How does a protein take hold of a surface where acidic and polar side chains are interleaved with nonpolar ones? Every polar group it buries gives up water and needs a new partner, and every nonpolar group needs a shape that fits. That was the problem posed by our target, a DinI family protein from Enterobacterales.

Here is the target: MRVEIKIDRRNEKSLPSDGLEQIDRELKKRLNKKYHSTETSTRFATATDIVITGASKDASKVIRKMVEEMFEEADEWLVCEEIEIA

And here is the starting nanobody: QVQLQESGGGLVQAGGSLRLSCKASGIRLVTPTMTWYRQAPGKERELVALISIMEAPKTVDSVKGRFTISRDNVQNTVYLEMNNLKPEDTAVYYCNARLPSKGLDYWGQGTQVTVSS

Backbone model:
Amino acid sequence: MRVEIKIDRRNEKSLPSDGLEQIDRELKKRLNKKYHSTETSTRFATATDIVITGASKDASKVIRKMVEEMFEEADEWLVCEEIEIA
Amino acid sequence: QVQLQESGGGLVQAGGSLRLSCKASGIRLVTPTMTWYRQAPGKERELVALISIMEAPKTVDSVKGRFTISRDNVQNTVYLEMNNLKPEDTAVYYCNARLPSKGLDYWGQGTQVTVSS
Repeated sequence: MRVEIKIDRRNEKSLPSDGLEQIDRELKKRLNKKYHSTETSTRFATATDIVITGASKDASKVIRKMVEEMFEEADEWLVCEEIEIA
Repeated sequence: QVQLQESGGGLVQAGGSLRLSCKASGIRLVTPTMTWYRQAPGKERELVALISIMEAPKTVDSVKGRFTISRDNVQNTVYLEMNNLKPEDTAVYYCNARLPSKGLDYWGQGTQVTVSS
């Protein structure tokens, strides 16, 4: 199966310089807990979207919810360039 | 010890422009949904604009084309650019940061915007 995350380009300044790589890594990590033979990509685009291919309808619903939860938990896995948060 | 501090309000004539800032400490602004609200005297607080990592920036119809929300990760600051201001935009403007998965909801103290005719 393949899961692509498209991030609205207007969020580029909000992400660290390796932000897409960190998103892809976290997505792989979560997918591999539940599925085998997963392929992932993450890129900037004109609109945010989640593109899933090679998955059942039920698996696609689970994956979309997984991606939404991943971003709601971004402070747990997304490491930003040093800003003193104190 | 999360703090949100709004600034940039003031008195401006109709047709003028202001840029509001919401600077955060104790929380990174990239991860929560960031929202600007406003409250005019005798009225309920209303949503004006929001931005999050998974959604395109949104503004309500009453300010569409005049107000723009943006975020700067380096400065840990969210902005509300207000153009072509009208007297009905007079209100206290509040910044809000929300992380639903963690049940976190933070508010700034507000900044007054007054638009004279």

All structures and binding outcomes here were computed, and none was measured. Numbering runs sequentially along each chain, without an antibody scheme. Each trial modified the best design so far, which we will call the baseline.

At the outset, the nanobody had no reliably placed position on the target, so we cannot say what its residues touched. Trial 1 made G26W/T31I/S101W, two substitutions in CDR1 and one in CDR3. The result was a poorer predicted binder. The added nonpolar bulk left the placement unresolved, with no contacts to explain the decline.

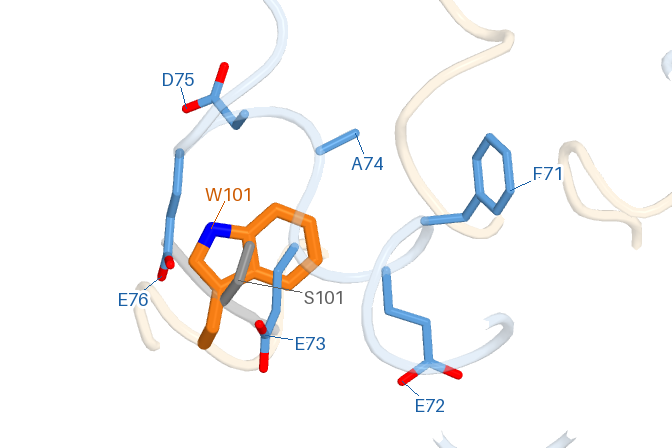
S101W near target residues Phe71 to Glu76, with the old binder laid onto the new pose, the old side chain gray, the new one orange and the target blue. These views use one predicted model apiece and draw its polar contacts as dashes; the description keeps to bonds found in a majority of the models.

Trial 2 tried S101R alone, again replacing a CDR3 serine with no known partner. It was neither a better nor a poorer predicted binder to any real degree. One extra positive charge did not settle the nanobody on this acidic protein.

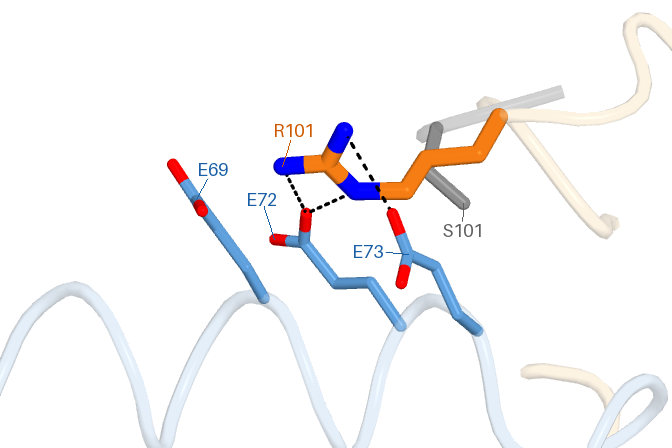
S101R with the target's Glu69, Glu72 and Glu73.

Trial 3, I27G/S52D/L99G, changed one residue in each CDR, none with established contacts. This made a poorer predicted binder, still without a defined pose. Two new glycines may have loosened the loops, but no contacts support that guess.

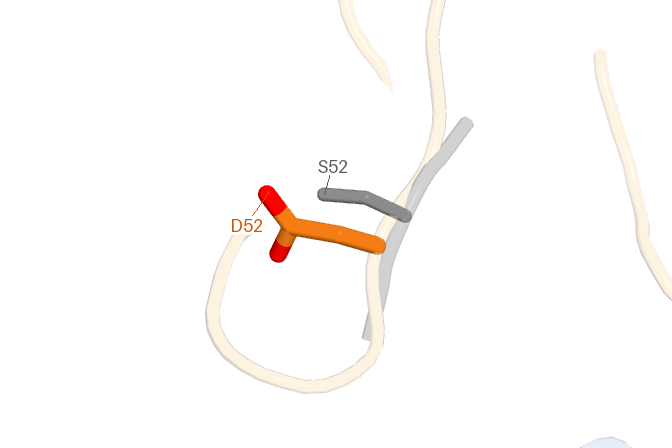
S52D, with no target residue close enough to be drawn.

In trial 4, T31N exchanged a CDR1 threonine, its partners also unknown, for asparagine. Now we had a better predicted binder, and a credible pose. Asn31 packed against the target's helical Glu72 and Asp75, hydrogen bonding to the backbone of the first and to Asp75 as well. An amide reaches farther than threonine's hydroxyl and can donate two hydrogen bonds, which probably suited this oxygen-rich patch. T31N entered the baseline.

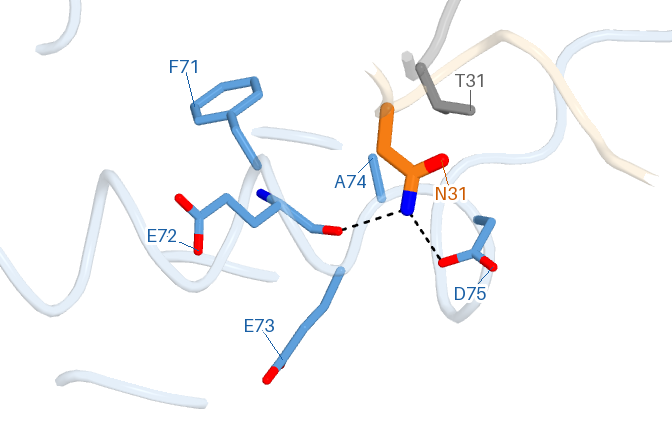
T31N beside the target's Glu72, Ala74 and Asp75.

Trial 5 was R28K/A56L/P57V. In CDR1, Arg28 lay against the target's Asp75 and hydrogen bonded to the backbone of Asp75 and Leu78. In CDR2, Ala56 rested on the target's Asp8, while Pro57 grazed Arg10 and Asn11. The variant was a poorer predicted binder, and its placement became uncertain. Lysine cannot fully copy arginine's spread of hydrogen bond donors, though either CDR2 substitution could equally have been responsible.

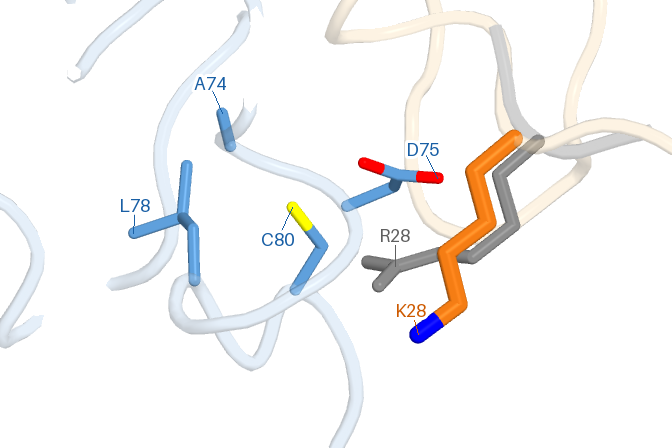
R28K near the target's Asp75, Leu78 and Cys80, with the variant laid onto the earlier design's pose.

Trial 6 paired A56N/S101K, replacing the alanine against the target's Asp8 and a serine that now hydrogen bonded to its Glu72. Together they gave a better predicted binder. Asn56 packed on the target's Ala47 and bonded to the backbone of Thr48, both in a loop. Lys101 lay along the target's Glu72 and Glu73, forming a salt bridge with Glu73.

Elsewhere, the binder's Ile51 and Ser52 engaged Asn11, and its Asn31 reached Ala74, while its Arg28 let go of Asp75 and its Val30 left Ala74. Both new side chains found plausible partners, so neither gets sole credit. Arginine at 101 had done little in the unsettled starting design, suggesting that a charge there may need the rest of the interface in place. Both substitutions were carried forward.

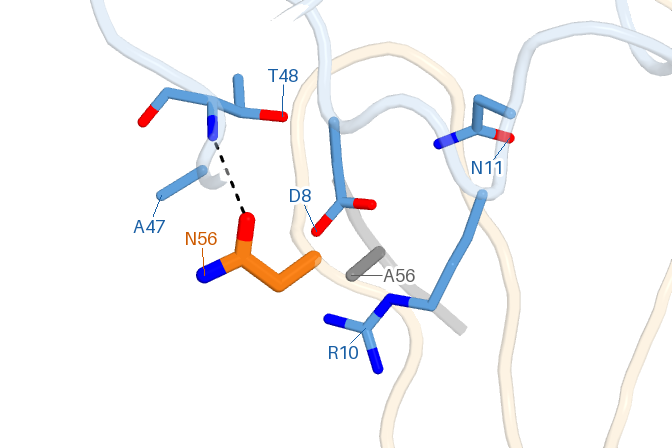
A56N among the target's Asp8, Asn11, Ala47 and Thr48.

Trial 7 made E55T in CDR2, where the glutamate shared a backbone hydrogen bond with the target's Asn11. What came back was a far poorer predicted binder with no dependable pose. Threonine keeps the same backbone groups, so the contact does not explain this. Its branched side chain may have disturbed this particular version of the loop.

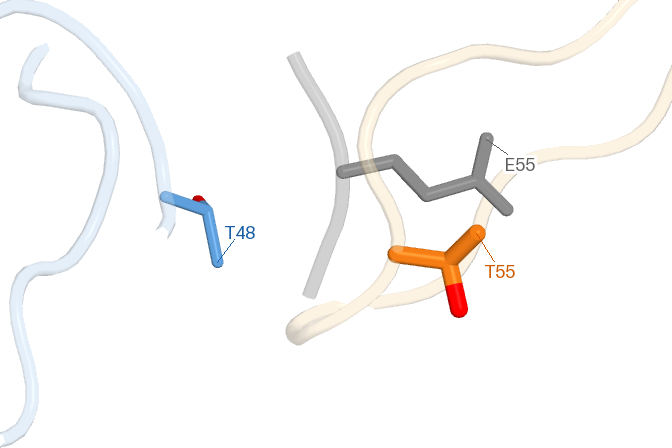
E55T next to the target's Thr48.

Trial 8 moved next door with M54F. The binder's methionine packed against the target's Ile50 and Phe71, a nonpolar patch. Phenylalanine made a much poorer predicted binder, and the pose dissolved. Both side chains are hydrophobic, so shape was the likelier issue: a rigid ring cannot bend into a space as methionine can.

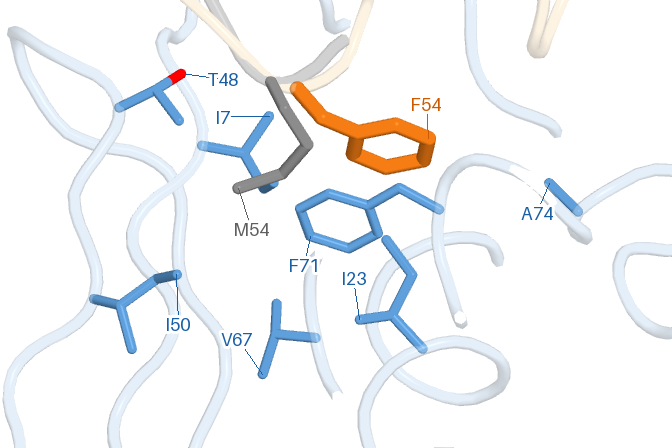
M54F among the target's Ile7, Ile50, Val67 and Phe71.

Trial 9 tested R28I. In this baseline, the binder's Arg28 bonded to the backbone of the target's Glu81 and formed a salt bridge with Glu82. The design became a far poorer predicted binder, with no clear placement. Isoleucine can make neither interaction, which probably cost CDR1 a hold near the target's C terminus.

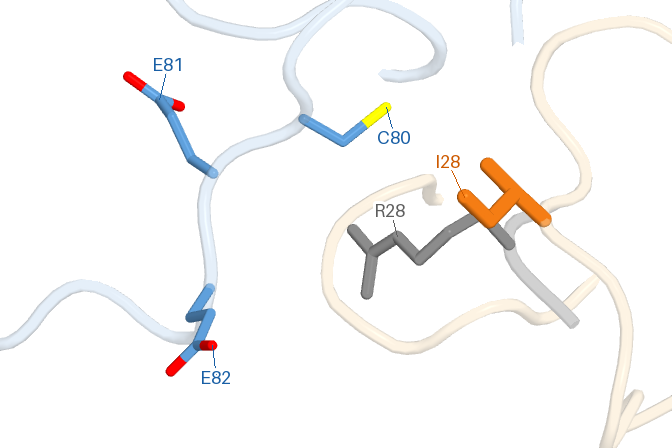
R28I beside the target's Cys80, Glu81 and Glu82.

Trial 10, R28S/S52T/L99I, replaced that same arginine, along with Ser52, which had a backbone hydrogen bond with the target's Asn11, and Leu99, which brushed its Glu72. This too was a much poorer predicted binder without a settled pose. Losing arginine's reach and charge might have sufficed, given trial 9, but the other substitutions were not tested separately.

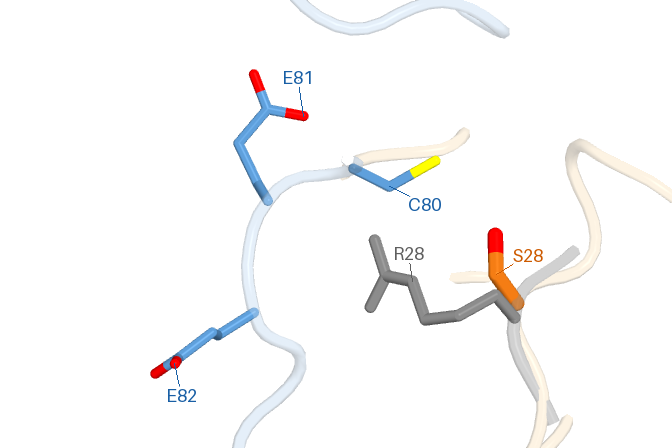
R28S with the target's Cys80, Glu81 and Glu82.

In trial 11, P57F replaced the CDR2 proline, by now packed against the target's Asp8 and Arg10. The outcome was a far poorer predicted binder that could not be placed reliably. Proline is compact and restrains the backbone, and phenylalanine may have both freed the loop and crowded its neighbors.

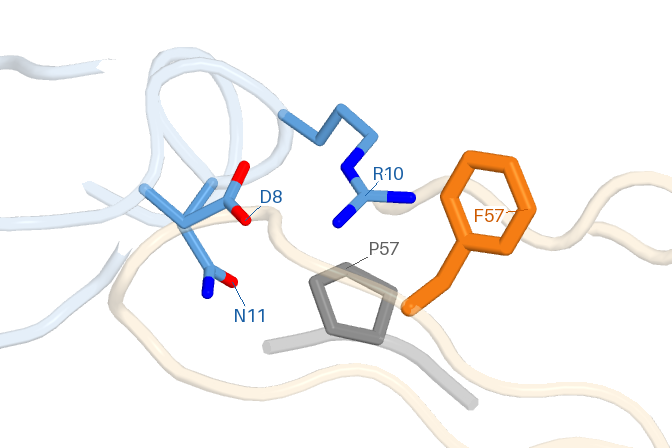
P57F near the target's Asp8, Arg10 and Asn11, with the variant laid onto the earlier design's pose.

Trial 12 combined I51A/N56Y. The binder's Ile51 leaned on the target's Asn11, and its Asn56 held the loop at Ala47 and Thr48. The pair produced a much poorer predicted binder, again with an unresolved pose. Alanine offers less packing surface, and tyrosine is probably too long to reproduce asparagine's hydrogen bond. Either could have mattered.

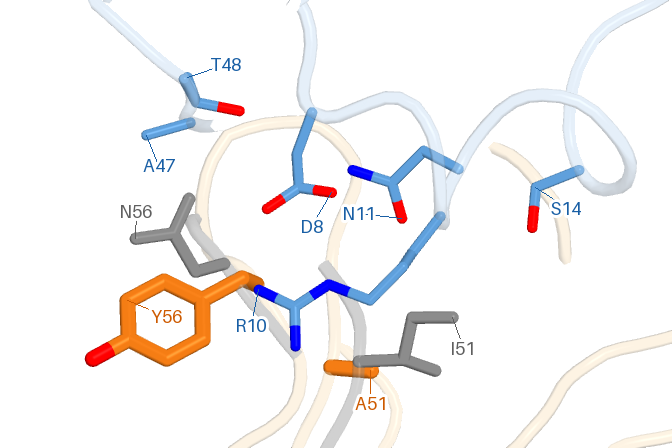
I51A/N56Y with the target's Asn11, Ser14, Ala47 and Thr48.

Trial 13, I51V/M54F/E55Q, altered two CDR2 residues touching the target's Asn11 and the methionine against its Ile50 and Phe71. It yielded a far poorer predicted binder with no trustworthy contacts. M54F had done that by itself, so we learned little about its two milder companions.

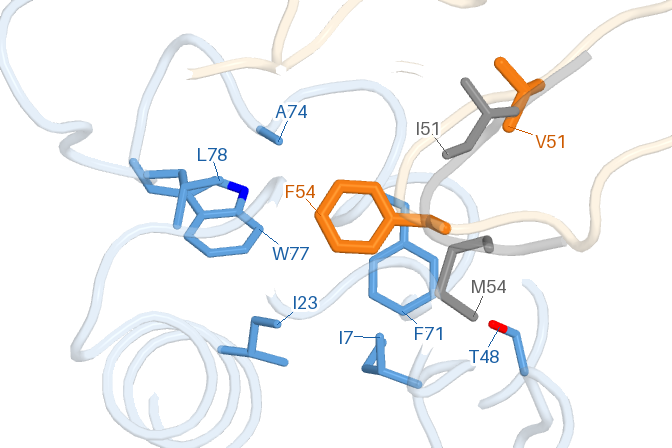
I51V and M54F with the target's Ile7, Thr48, Phe71 and Leu78.

Trial 14 was N31H/P32Y/M54L. In CDR1, Asn31 packed on the target's Ala74 and bonded to Asp75, while Pro32 had no consistent partner. In CDR2, Met54 still sat against the target's Ile50 and Phe71. This was a far better predicted binder.

His31 spread across the target's Ala74, Asp75 and Leu78 and hydrogen bonded to the backbone of Leu78. Leu54 nestled against the target's helix at Val67, Glu68 and Phe71, whereas Tyr32 made no lasting contact. The binder's Ile53 also gained Ile7, its Arg28 gained Cys80, and its Val30 traded Cys80 for Leu15. Histidine offers both a flat face and a hydrogen bond, and leucine may fill space where a ring fits badly, but their shares cannot be separated. All three substitutions joined the baseline.

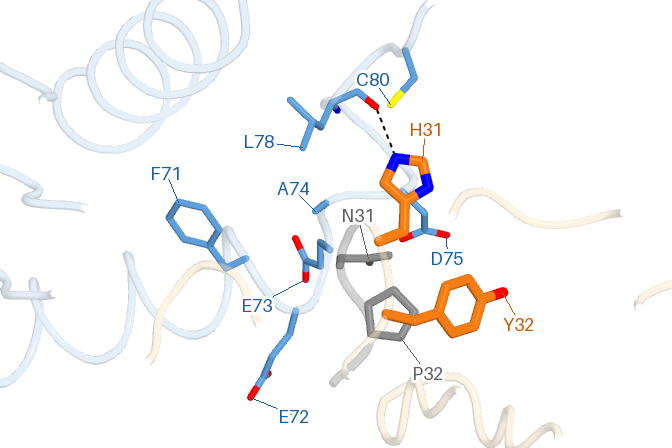
N31H and P32Y with the target's Ala74, Asp75, Leu78 and Cys80.

Trial 15 made M34S/E55T. The binder's Met34 had no steady contact with the target, and its Glu55 now only skimmed Asn11 and Thr48. The combination proved a better predicted binder and became the baseline. Ser34 stayed out of the interface and Thr55 lightly touched the target's Asp8, Asn11 and Thr48, while the framework's Arg71 gained a backbone-to-backbone hydrogen bond with the target's Ser14.

Those contacts explain little. Remember that E55T alone had been very costly in trial 7. Its effect apparently depended on context, perhaps the neighboring Leu54 or the accompanying Ser34.

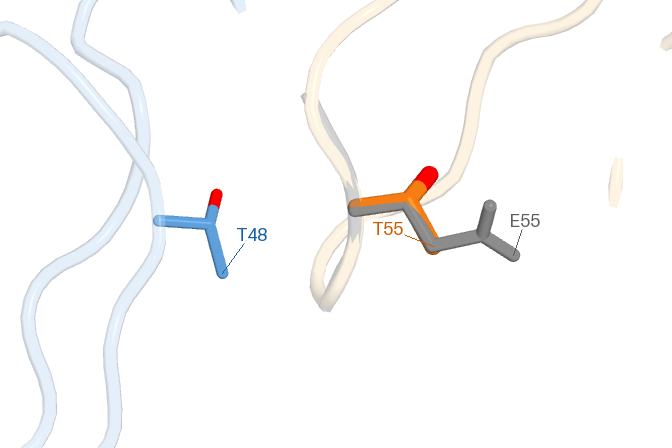
E55T alongside the target's Thr48.

Trial 16 introduced three aromatics, S52Y/L54F/K101F. Ser52 had its backbone hydrogen bond with the target's Asn11, Leu54 packed on Thr48, Val67, Glu68 and Phe71, and Lys101 lay on Glu72 and paired with Glu73. A far poorer predicted binder resulted, with no stable placement. The substitutions removed a salt-bridging charge and put a ring back at 54, both plausible causes.

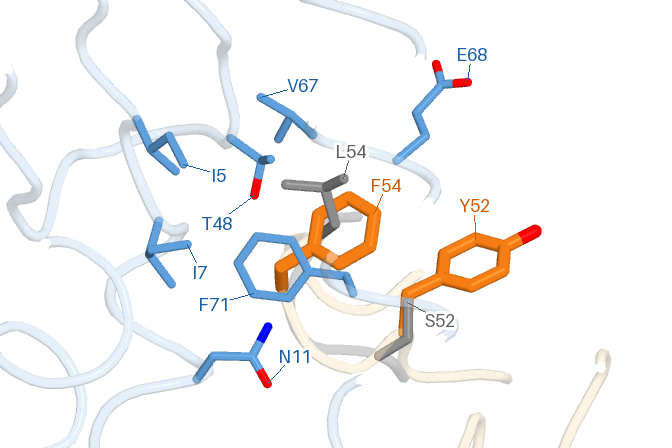
S52Y and L54F near the target's Asn11, Val67 and Phe71, with the variant laid onto the earlier design's pose.

Trial 17, L54G/N56D, replaced that same leucine and the asparagine, which packed on the target's Ala47 and now bonded to both the backbone and side chain of Thr48. The variant was a much poorer predicted binder and lost its pose. Glycine would leave the nonpolar patch uncovered, while aspartate gives up the amide's donor and adds a charge. Both probably hurt.

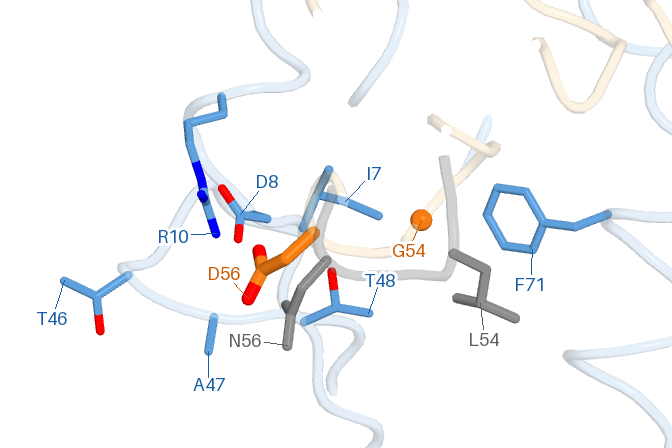
L54G/N56D near the target's Ala47, Thr48 and Phe71, with the variant laid onto the earlier design's pose.

Trial 18 tried H31M, where the histidine covered the target's Ala74, Asp75 and Leu78 and bonded to the Leu78 backbone. Methionine gave a poorer predicted binder. It packed on the same three residues but lacked the hydrogen bond. The binder's Arg71 also lost a bond to the target's Ser14, which its Val30 now touched. Packing alone therefore seemed insufficient at position 31.

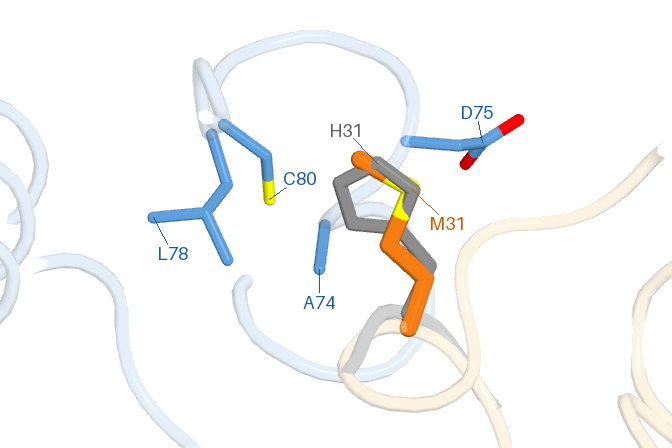
H31M with the target's Ala74, Asp75, Leu78 and Cys80.

The best design overall was the one from trial 15, carrying T31H/P32Y/M34S/M54L/E55T/A56N/S101K. It was a far better predicted binder than the start, with a confidently modelled interface.

Here is its sequence: QVQLQESGGGLVQAGGSLRLSCKASGIRLVHYTSTWYRQAPGKERELVALISILTNPKTVDSVKGRFTISRDNVQNTVYLEMNNLKPEDTAVYYCNARLPKKGLDYWGQGTQVTVSS

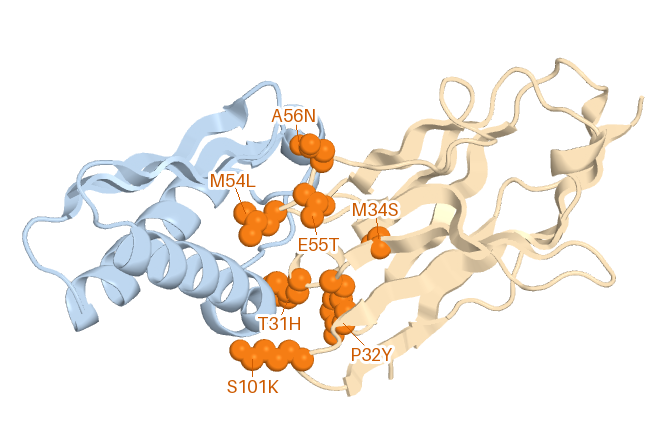
The final complex, with the target pale blue, the binder pale orange and the side chains that differ from the start as orange spheres.

So what did this target want? In CDR1, the predictions favored a side chain at 31 that both packs and hydrogen bonds, with histidine in the best design. They also favored keeping Arg28, although its partners shifted and it ended against the target's Cys80.

In CDR2, they favored a medium aliphatic residue at 54 against the target's Val67 and Phe71, beside Ile53, which covered Ile7, Leu15 and Phe71. They also favored a small amide at 56 for the target's Thr48, and proline at 57. In CDR3, the favored design set Lys101 and Lys102 against the target's Glu73, Asp75 and Glu76, while its framework Arg71 and Asn73 held the target's Lys13 to Pro16. Of these four binder positions, only 101 was varied.

The predictions argued against aromatic rings at 54 and 57, isoleucine at 28, and losing the hydrogen bond at 31. And as threonine at 55 showed, a substitution they disfavored in one baseline could still belong to a better predicted binder later.